Student: I want to learn what makes a binder better against one target, a cupin type-2 domain-containing protein from Pseudomonadota. The binder is an 80-residue minibinder. Here are the two sequences.
Target: MANNPPIIHIDAIERTAFGQGDEFAARLGRLGPVLGMEKLGCTLVELEPGKKAWPYHLHYGAEELFIILAGSGSLRYDDTQHAIKAGDIIFTPPGENTAHQIINTSNALLRYLALSSMESPELCYYPDSGKYGAYSFMPGAPRKAFIAHEDSAAQYWDGELL
Starting design: NVLADEIWDVSFEYDDGEYYSAELHIYPDNTVTVTDEDGDEYEFTFDKDDGKLYLEDDDDDEYIQEQANQMFQDVFFMPQ

Predicted complex (target, then binder):
Amino acid sequence: MANNPPIIHIDAIERTAFGQGDEFAARLGRLGPVLGMEKLGCTLVELEPGKKAWPYHLHYGAEELFIILAGSGSLRYDDTQHAIKAGDIIFTPPGENTAHQIINTSNALLRYLALSSMESPELCYYPDSGKYGAYSFMPGAPRKAFIAHEDSAAQYWDGELL
Amino acid sequence: NVLADEIWDVSFEYDDGEYYSAELHIYPDNTVTVTDEDGDEYEFTFDKDDGKLYLEDDDDDEYIQEQANQMFQDVFFMPQ
Repeated sequence: MANNPPIIHIDAIERTAFGQGDEFAARLGRLGPVLGMEKLGCTLVELEPGKKAWPYHLHYGAEELFIILAGSGSLRYDDTQHAIKAGDIIFTPPGENTAHQIINTSNALLRYLALSSMESPELCYYPDSGKYGAYSFMPGAPRKAFIAHEDSAAQYWDGELL
Repeated sequence: NVLADEIWDVSFEYDDGEYYSAELHIYPDNTVTVTDEDGDEYEFTFDKDDGKLYLEDDDDDEYIQEQANQMFQDVFFMPQ
């Protein structure tokens, strides 16, 4: 059998709705599962006017790259707003002061690619809600996800002494 | 198919600082099952058009369906 070419057109990527409430609404096309990507994550994102996809967040592990394909909007990065438009490339390194969110502040469709290094374990922080998210993708084990508010932290010895 | 065969152990804090954990199994045929801490299993259908899970049984247990959607969004749509 002939090999499938390592090519997919944007129009062929199946979209899935994602969101909550009035402000979070996106169409996502997850390329990783479709193409069998293991070390890179890639998601096609489409935002209608006024919408955002994920909550404002940072990663302690992953590097992320965003490539604006069409339209315009705003990048919230370390609590500063930056105008963005088609042709812009955005790099968000891991660590403190790198929280980011892309928002369609325009009147037209905003389309971009979101790329990431796939890190395991991964730790995310959500500054707007004060939450941590921990994730693990270890081979041969179920994946792990844990989300909690930062003020739920326990003391080291709590529950360890009888 | 938009879904792949995945198994997740999910834990999250809900109101009052209480924690919930469950096993989430995602199937390529748009089936998702949740097995809670007591071993009770619930089966859902994924709707790609709204990104939501819908309980297979016609029981109107909105709480279980809301909890399952919360868990699913925590893992399936990890932030970028």
How does the starting design sit?

Tutor: Its first strand runs along target residues 143 to 147, and the two backbones hydrogen-bond there. Around that pairing, E6 forms a salt bridge with the target's R143, W8 packs over R143, K144 and A145, and D9 pairs with K144. Elsewhere, K48 forms a salt bridge with the target's E14, F76 packs on R30, and the C-terminal tail, F77 to Q80, reaches a region around W54 and A114. All of this is computed, not measured: a structure prediction model supplies the poses, and each effect comes from comparing its interface scores. Whether any design really binds is unknown.

Student: The first design makes two edits, S to T at position 11 and D to Y at position 50. S11, on strand 1, pairs backbone to backbone with the target's A145 and I147 and packs on F146. D50, in a loop, just grazes A17. Rate the pair as positive, negative, or null for affinity.

Tutor: Positive, most likely, so the predictions make this the template. The listed contacts are the same as before, so they don't explain the gain. Threonine's extra methyl may offer F146 a little more nonpolar surface, but the two edits can't be separated.

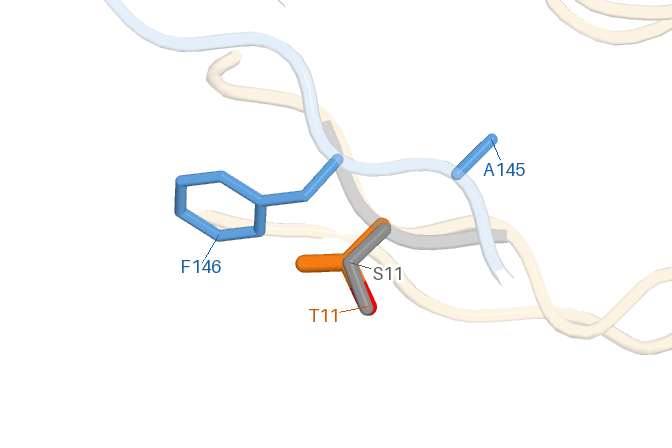
Close-up of S to T at position 11, with the old side chain gray, the new one orange, and the target's A145 and F146 blue. Here and below, any dashes link polar atoms that lie close in one sampled model; the discussion ignores those that don't recur across predictions.

Student: Next is F to M at position 12, also on strand 1. F12 has only a slight contact with the target's I147. Before I put it on the order sheet, tell me: does it hurt binding to the target?

Tutor: No, it is predicted to help, and M12 joins the template. M12 now packs properly on I147, while D74 gives up its own contact there. The likely reason is that a flexible, nonpolar methionine suits a nonpolar isoleucine.

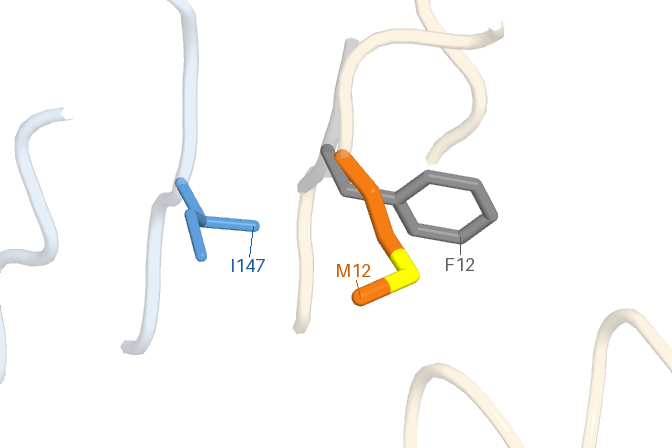
Close-up of F to M at position 12, with the target's I147.

Student: Now F to Y at position 76, on helix 1, where F76 packs on the target's R30. What happens to binding if we go with it?

Tutor: Binding is predicted to get weaker, so the template keeps F76. Y76 still packs on R30 and even gains a hydrogen bond to it through its own backbone. W8 loses its packing on Y135, but the contacts don't clearly account for the drop.

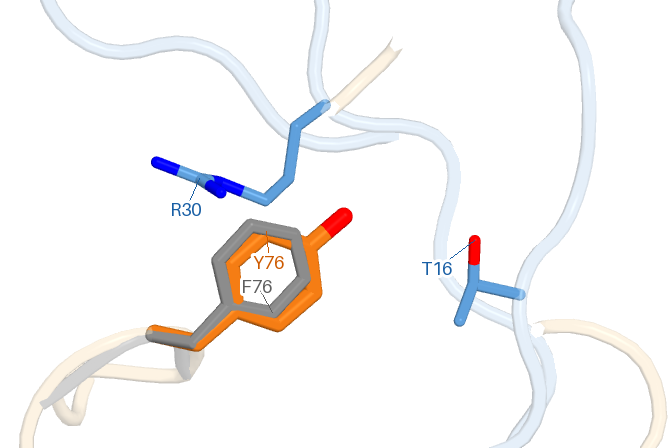
Close-up of F to Y at position 76, with the target's T16 and R30.

Student: The next design pairs Y to F at position 19 with Y to H at position 27, both on strand 2. Y19 packs on the target's F146 and A148 and hydrogen-bonds to S152. Y27 has no steady contact. What do these edits do to binding?

Tutor: They strengthen it, by prediction, and both enter the template. F19 keeps its packing on F146 and A148 but drops the bond to S152, which E13 picks up instead. H27 touches nothing steadily. Perhaps a purely nonpolar ring suits F146 and A148 well enough without the hydroxyl, though Y27H could have contributed.

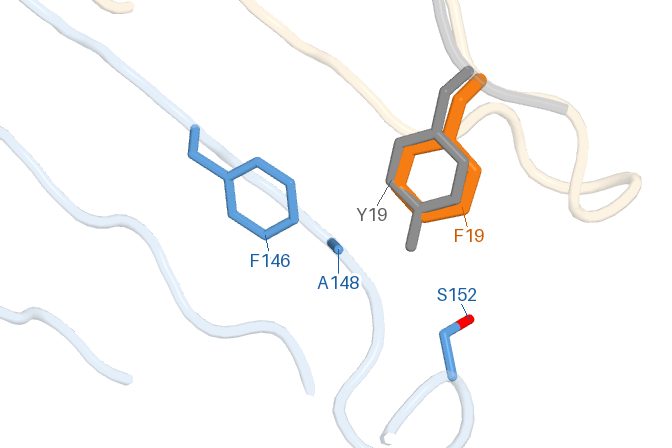
Close-up of Y to F at position 19, with the target's F146, A148 and S152.

Student: Then Y to F at position 14, on strand 1, together with D to E at position 74, on helix 1. Y14 only grazes the target's H149, while D74 packs on Y135 and hydrogen-bonds to it. Classify the effect on interface affinity: enhancing, neutral, or detrimental?

Tutor: Neutral, as predicted, so the template is unchanged. F14 loses its slight contact. E74 packs on both Y135 and I147 but no longer hydrogen-bonds to Y135. Glutamate is longer with the same charge, so the new packing may roughly offset the lost bond.

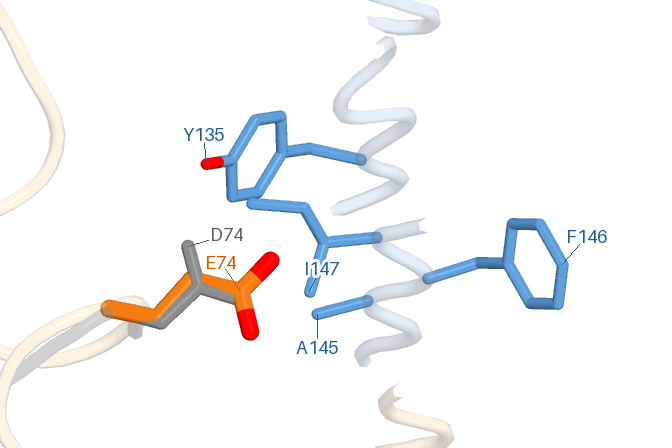
Close-up of D to E at position 74, with the target's Y135, A145, F146 and I147.

Student: Consider V to R at position 10, on strand 1, where V10 packs on the target's A145. Does it bring about stronger binding than that of the template?

Tutor: No, binding is predicted to weaken, and by a lot. The template keeps V10. R10 still packs on A145, but the neighboring backbone pairing suffers: T11 loses its bonds to A145 and I147, and E13 loses its bond to I147. A long, charged side chain beside a small, nonpolar alanine probably disturbs the strand. New contacts elsewhere don't make up for it.

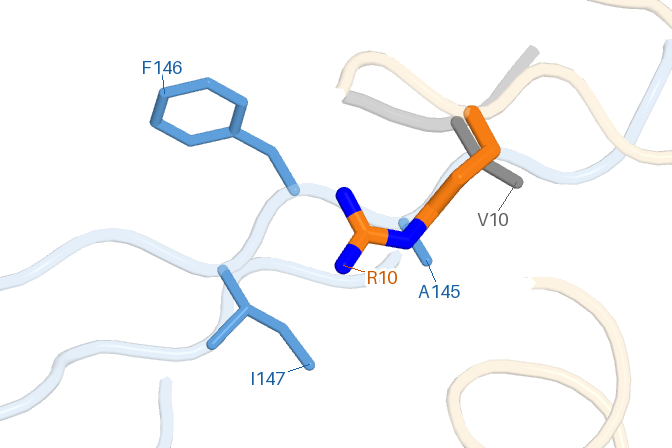
Close-up of V to R at position 10, with the target's A145, F146 and I147.

Student: Next come W to D at position 8 and F to E at position 76. W8 packs on the target's R143, K144 and A145, and F76 packs on R30. Rate the pair as positive, negative, or null for affinity.

Tutor: Negative, most likely, and strongly so; the template stands. The model doesn't settle on a reliable placement for either new residue, so no new contacts can be read. My inference is that a small, charged aspartate can't replace tryptophan's broad packing. The pair doesn't show how much each edit costs.

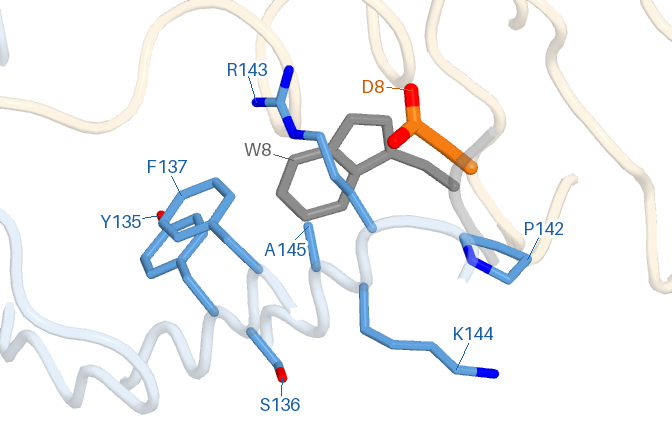
Close-up of W to D at position 8, with the target's Y135, S136, F137, P142, R143, K144 and A145.

Student: What about F to Y at position 19, which restores the starting residue, combined with F to Y at position 76? In the template, F19 packs on the target's F146 and A148, and F76 packs on R30. Before I put them on the order sheet, tell me: do they hurt binding to the target?

Tutor: No, the prediction is essentially neutral, and the template stays. Y19 regains the hydrogen bond to S152 but keeps only the F146 packing. Y76 again adds a backbone hydrogen bond to R30. E6 gains a salt bridge with R30, while K48 loses the one with E14. Gains and losses may simply cancel.

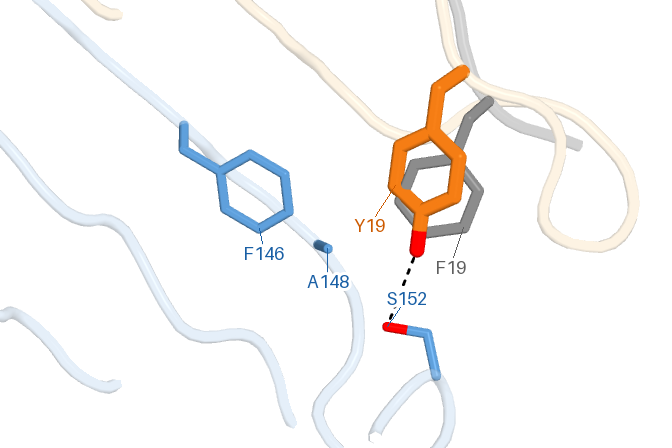
Close-up of F to Y at position 19, with the target's F146, A148 and S152.

Student: Now E to L at position 6 with T to M at position 11, both on strand 1. E6 packs on the target's R143. T11 pairs through its backbone with A145 and I147 and packs on F146. What happens to binding if we go with these?

Tutor: It gets much weaker, according to the prediction, so neither edit is kept. The modelled placement is too uncertain to read contacts for L6 or M11. Leucine has no charge to offer R143, which may be part of the problem, but the edits came together and can't be untangled.

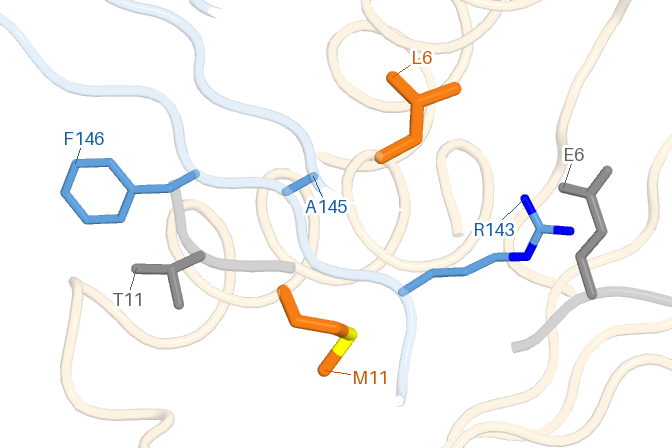
Close-up of T to M at position 11 and E to L at position 6, laid onto the earlier design's pose, with the target's R143, A145 and F146.

Student: Then D to Q at position 9 and E to N at position 66. D9 pairs through its backbone with the target's R143 and A145 and forms a salt bridge with K144. E66, on helix 1, just grazes Q20. What do these edits do to binding?

Tutor: Nothing notable; binding is predicted to hold steady, and the template is unchanged. Q9 keeps both backbone partners and packs on K144 without the salt bridge. N66 has no steady contact. The retained pairing and packing probably cushion the lost charge.

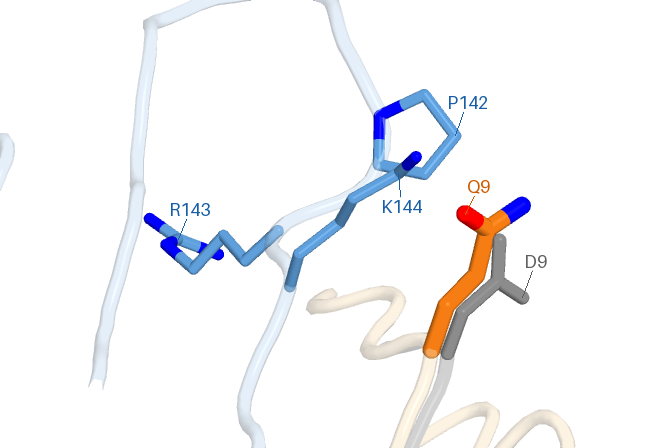
Close-up of D to Q at position 9, with the target's P142, R143 and K144.

Student: And I to Y at position 7, on strand 1? In the template, I7 makes only a faint contact with the target's R143. Classify the effect on interface affinity: enhancing, neutral, or detrimental?

Tutor: Neutral, by prediction, so I7 stays. Y7 packs on P142 and pairs through its backbone with R143, and E6 and W8 gain contacts too. On paper that looks like an improvement, and the contacts don't explain why it isn't one.

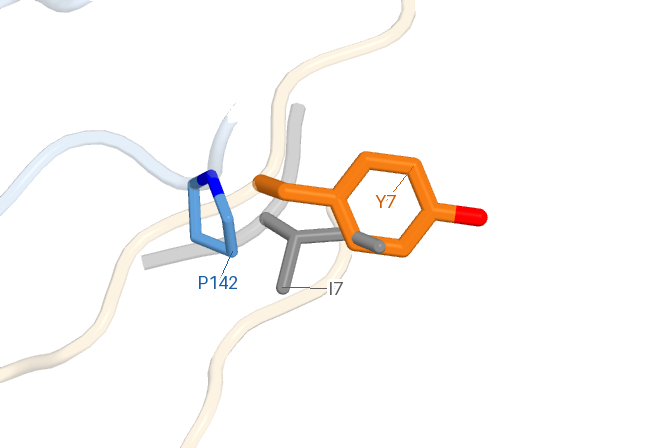
Close-up of I to Y at position 7, with the target's P142.

Student: The next design has E to G at position 66 and Q to L at position 73, both on helix 1. E66 grazes the target's Q20. Q73 packs on F18, and its side chain hydrogen-bonds to the backbone of G19. Does the pair bring about stronger binding than that of the template?

Tutor: No, binding is predicted to weaken, and the template stays. G66 has no steady contact. L73 still packs on F18 but loses the bond to G19, as a nonpolar side chain must. That loss may matter, though E66G could share the blame.

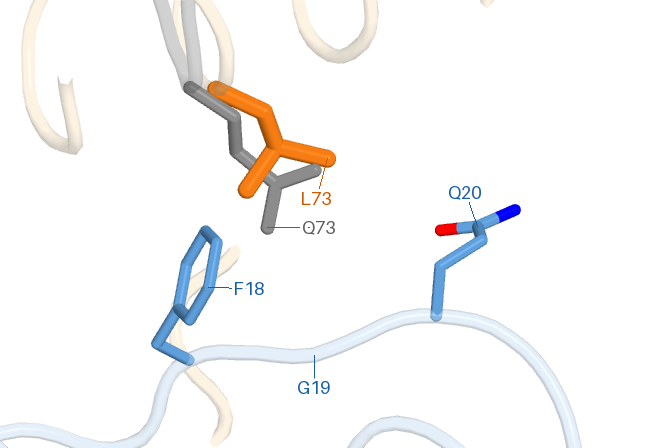
Close-up of Q to L at position 73, with the target's F18, G19 and Q20.

Student: Next, K to E at position 52, on strand 5, where K52 hydrogen-bonds to the target's Q20. Rate it as positive, negative, or null for affinity.

Tutor: Null, most likely, so K52 remains in the template. E52 has no steady contact with the target. A single polar contact with an uncharged glutamine is probably worth little here.

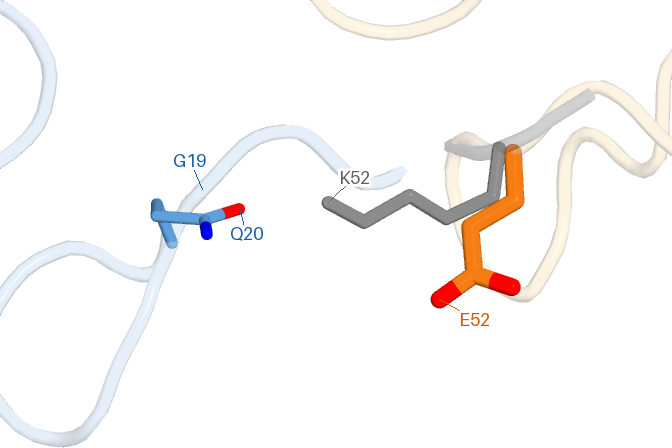
Close-up of K to E at position 52, with the target's G19 and Q20.

Student: Then Y to F at position 50 with Q to Y at position 73. Y50 grazes the target's A17; Q73 packs on F18 and bonds to the backbone of G19. Before I put them on the order sheet, tell me: do they hurt binding to the target?

Tutor: Yes, binding is predicted to suffer, and the template is kept. Yet Y73 retains both of Q73's contacts, and F50 still grazes A17. The contacts don't explain the loss, and either edit could be responsible.

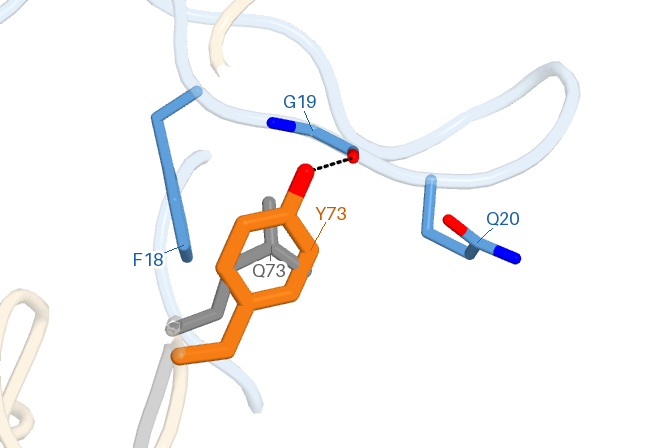
Close-up of Q to Y at position 73, with the target's F18, G19 and Q20.

Student: Now D to A at position 74 and Q to F at position 80. D74 packs on the target's Y135 and hydrogen-bonds to it. Q80, the last residue, packs on W54 and A114, and its side chain hydrogen-bonds to T43 and the backbone of A114, while its own backbone bonds to H100. What happens to binding if we go with these?

Tutor: It improves, by prediction, and both edits enter the template. F80 packs on G41, C42, T43, W54, F66, A114, L115 and S116, and its backbone bonds to H57 and H100. A74 keeps only a backbone bond to Y135. The large nonpolar ring probably suits this mostly uncharged region, though D74A may also contribute.

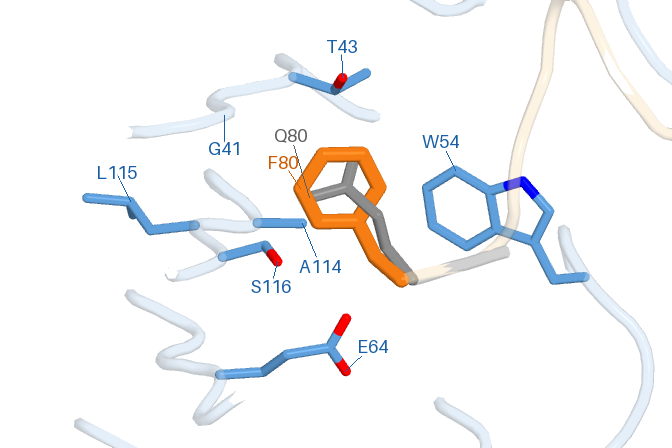
Close-up of Q to F at position 80, with the target's G41, T43, W54, E64, A114, L115 and S116.

Student: So which design is the overall best?

Tutor: This last one, with a large predicted gain over the start. It carries S11T, F12M, Y19F, Y27H, D50Y, D74A and Q80F.
Final design: NVLADEIWDVTMEYDDGEFYSAELHIHPDNTVTVTDEDGDEYEFTFDKDYGKLYLEDDDDDEYIQEQANQMFQAVFFMPF

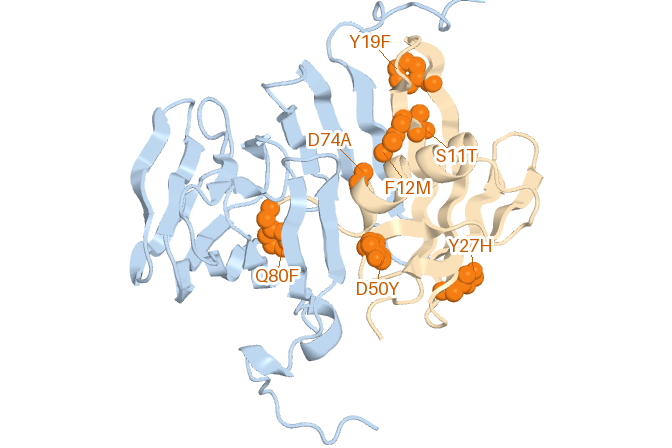
The whole final complex, with the target pale blue, the binder pale orange, and the side chains that differ from the start shown as orange spheres.

Student: What does this target want from a binder, then?

Tutor: Above all, the predictions favor a first strand that pairs cleanly with target residues 143 to 147. Position 10 wants a modest nonpolar side chain such as valine; arginine there is costly. Threonine at 11 and methionine at 12 fit well, and a nonpolar ring at 19 serves F146 and A148, with tyrosine a plausible alternative. Keep tryptophan at 8 and glutamate at 6, facing R143, although their replacements were tested only alongside other edits. Positions 7 and 9 look more tolerant.

On the helix, phenylalanine at 76 is the safest choice over R30, and glutamine at 73 is best left alone, since both designs that changed it fared worse. At the C-terminus, a large aromatic at 80 is favored in the region around W54, A114 and L115, with the caveat that it arrived with D74A. Avoid putting charge where the target is nonpolar, and don't judge an edit by its contacts alone: several that kept or gained contacts brought no predicted benefit.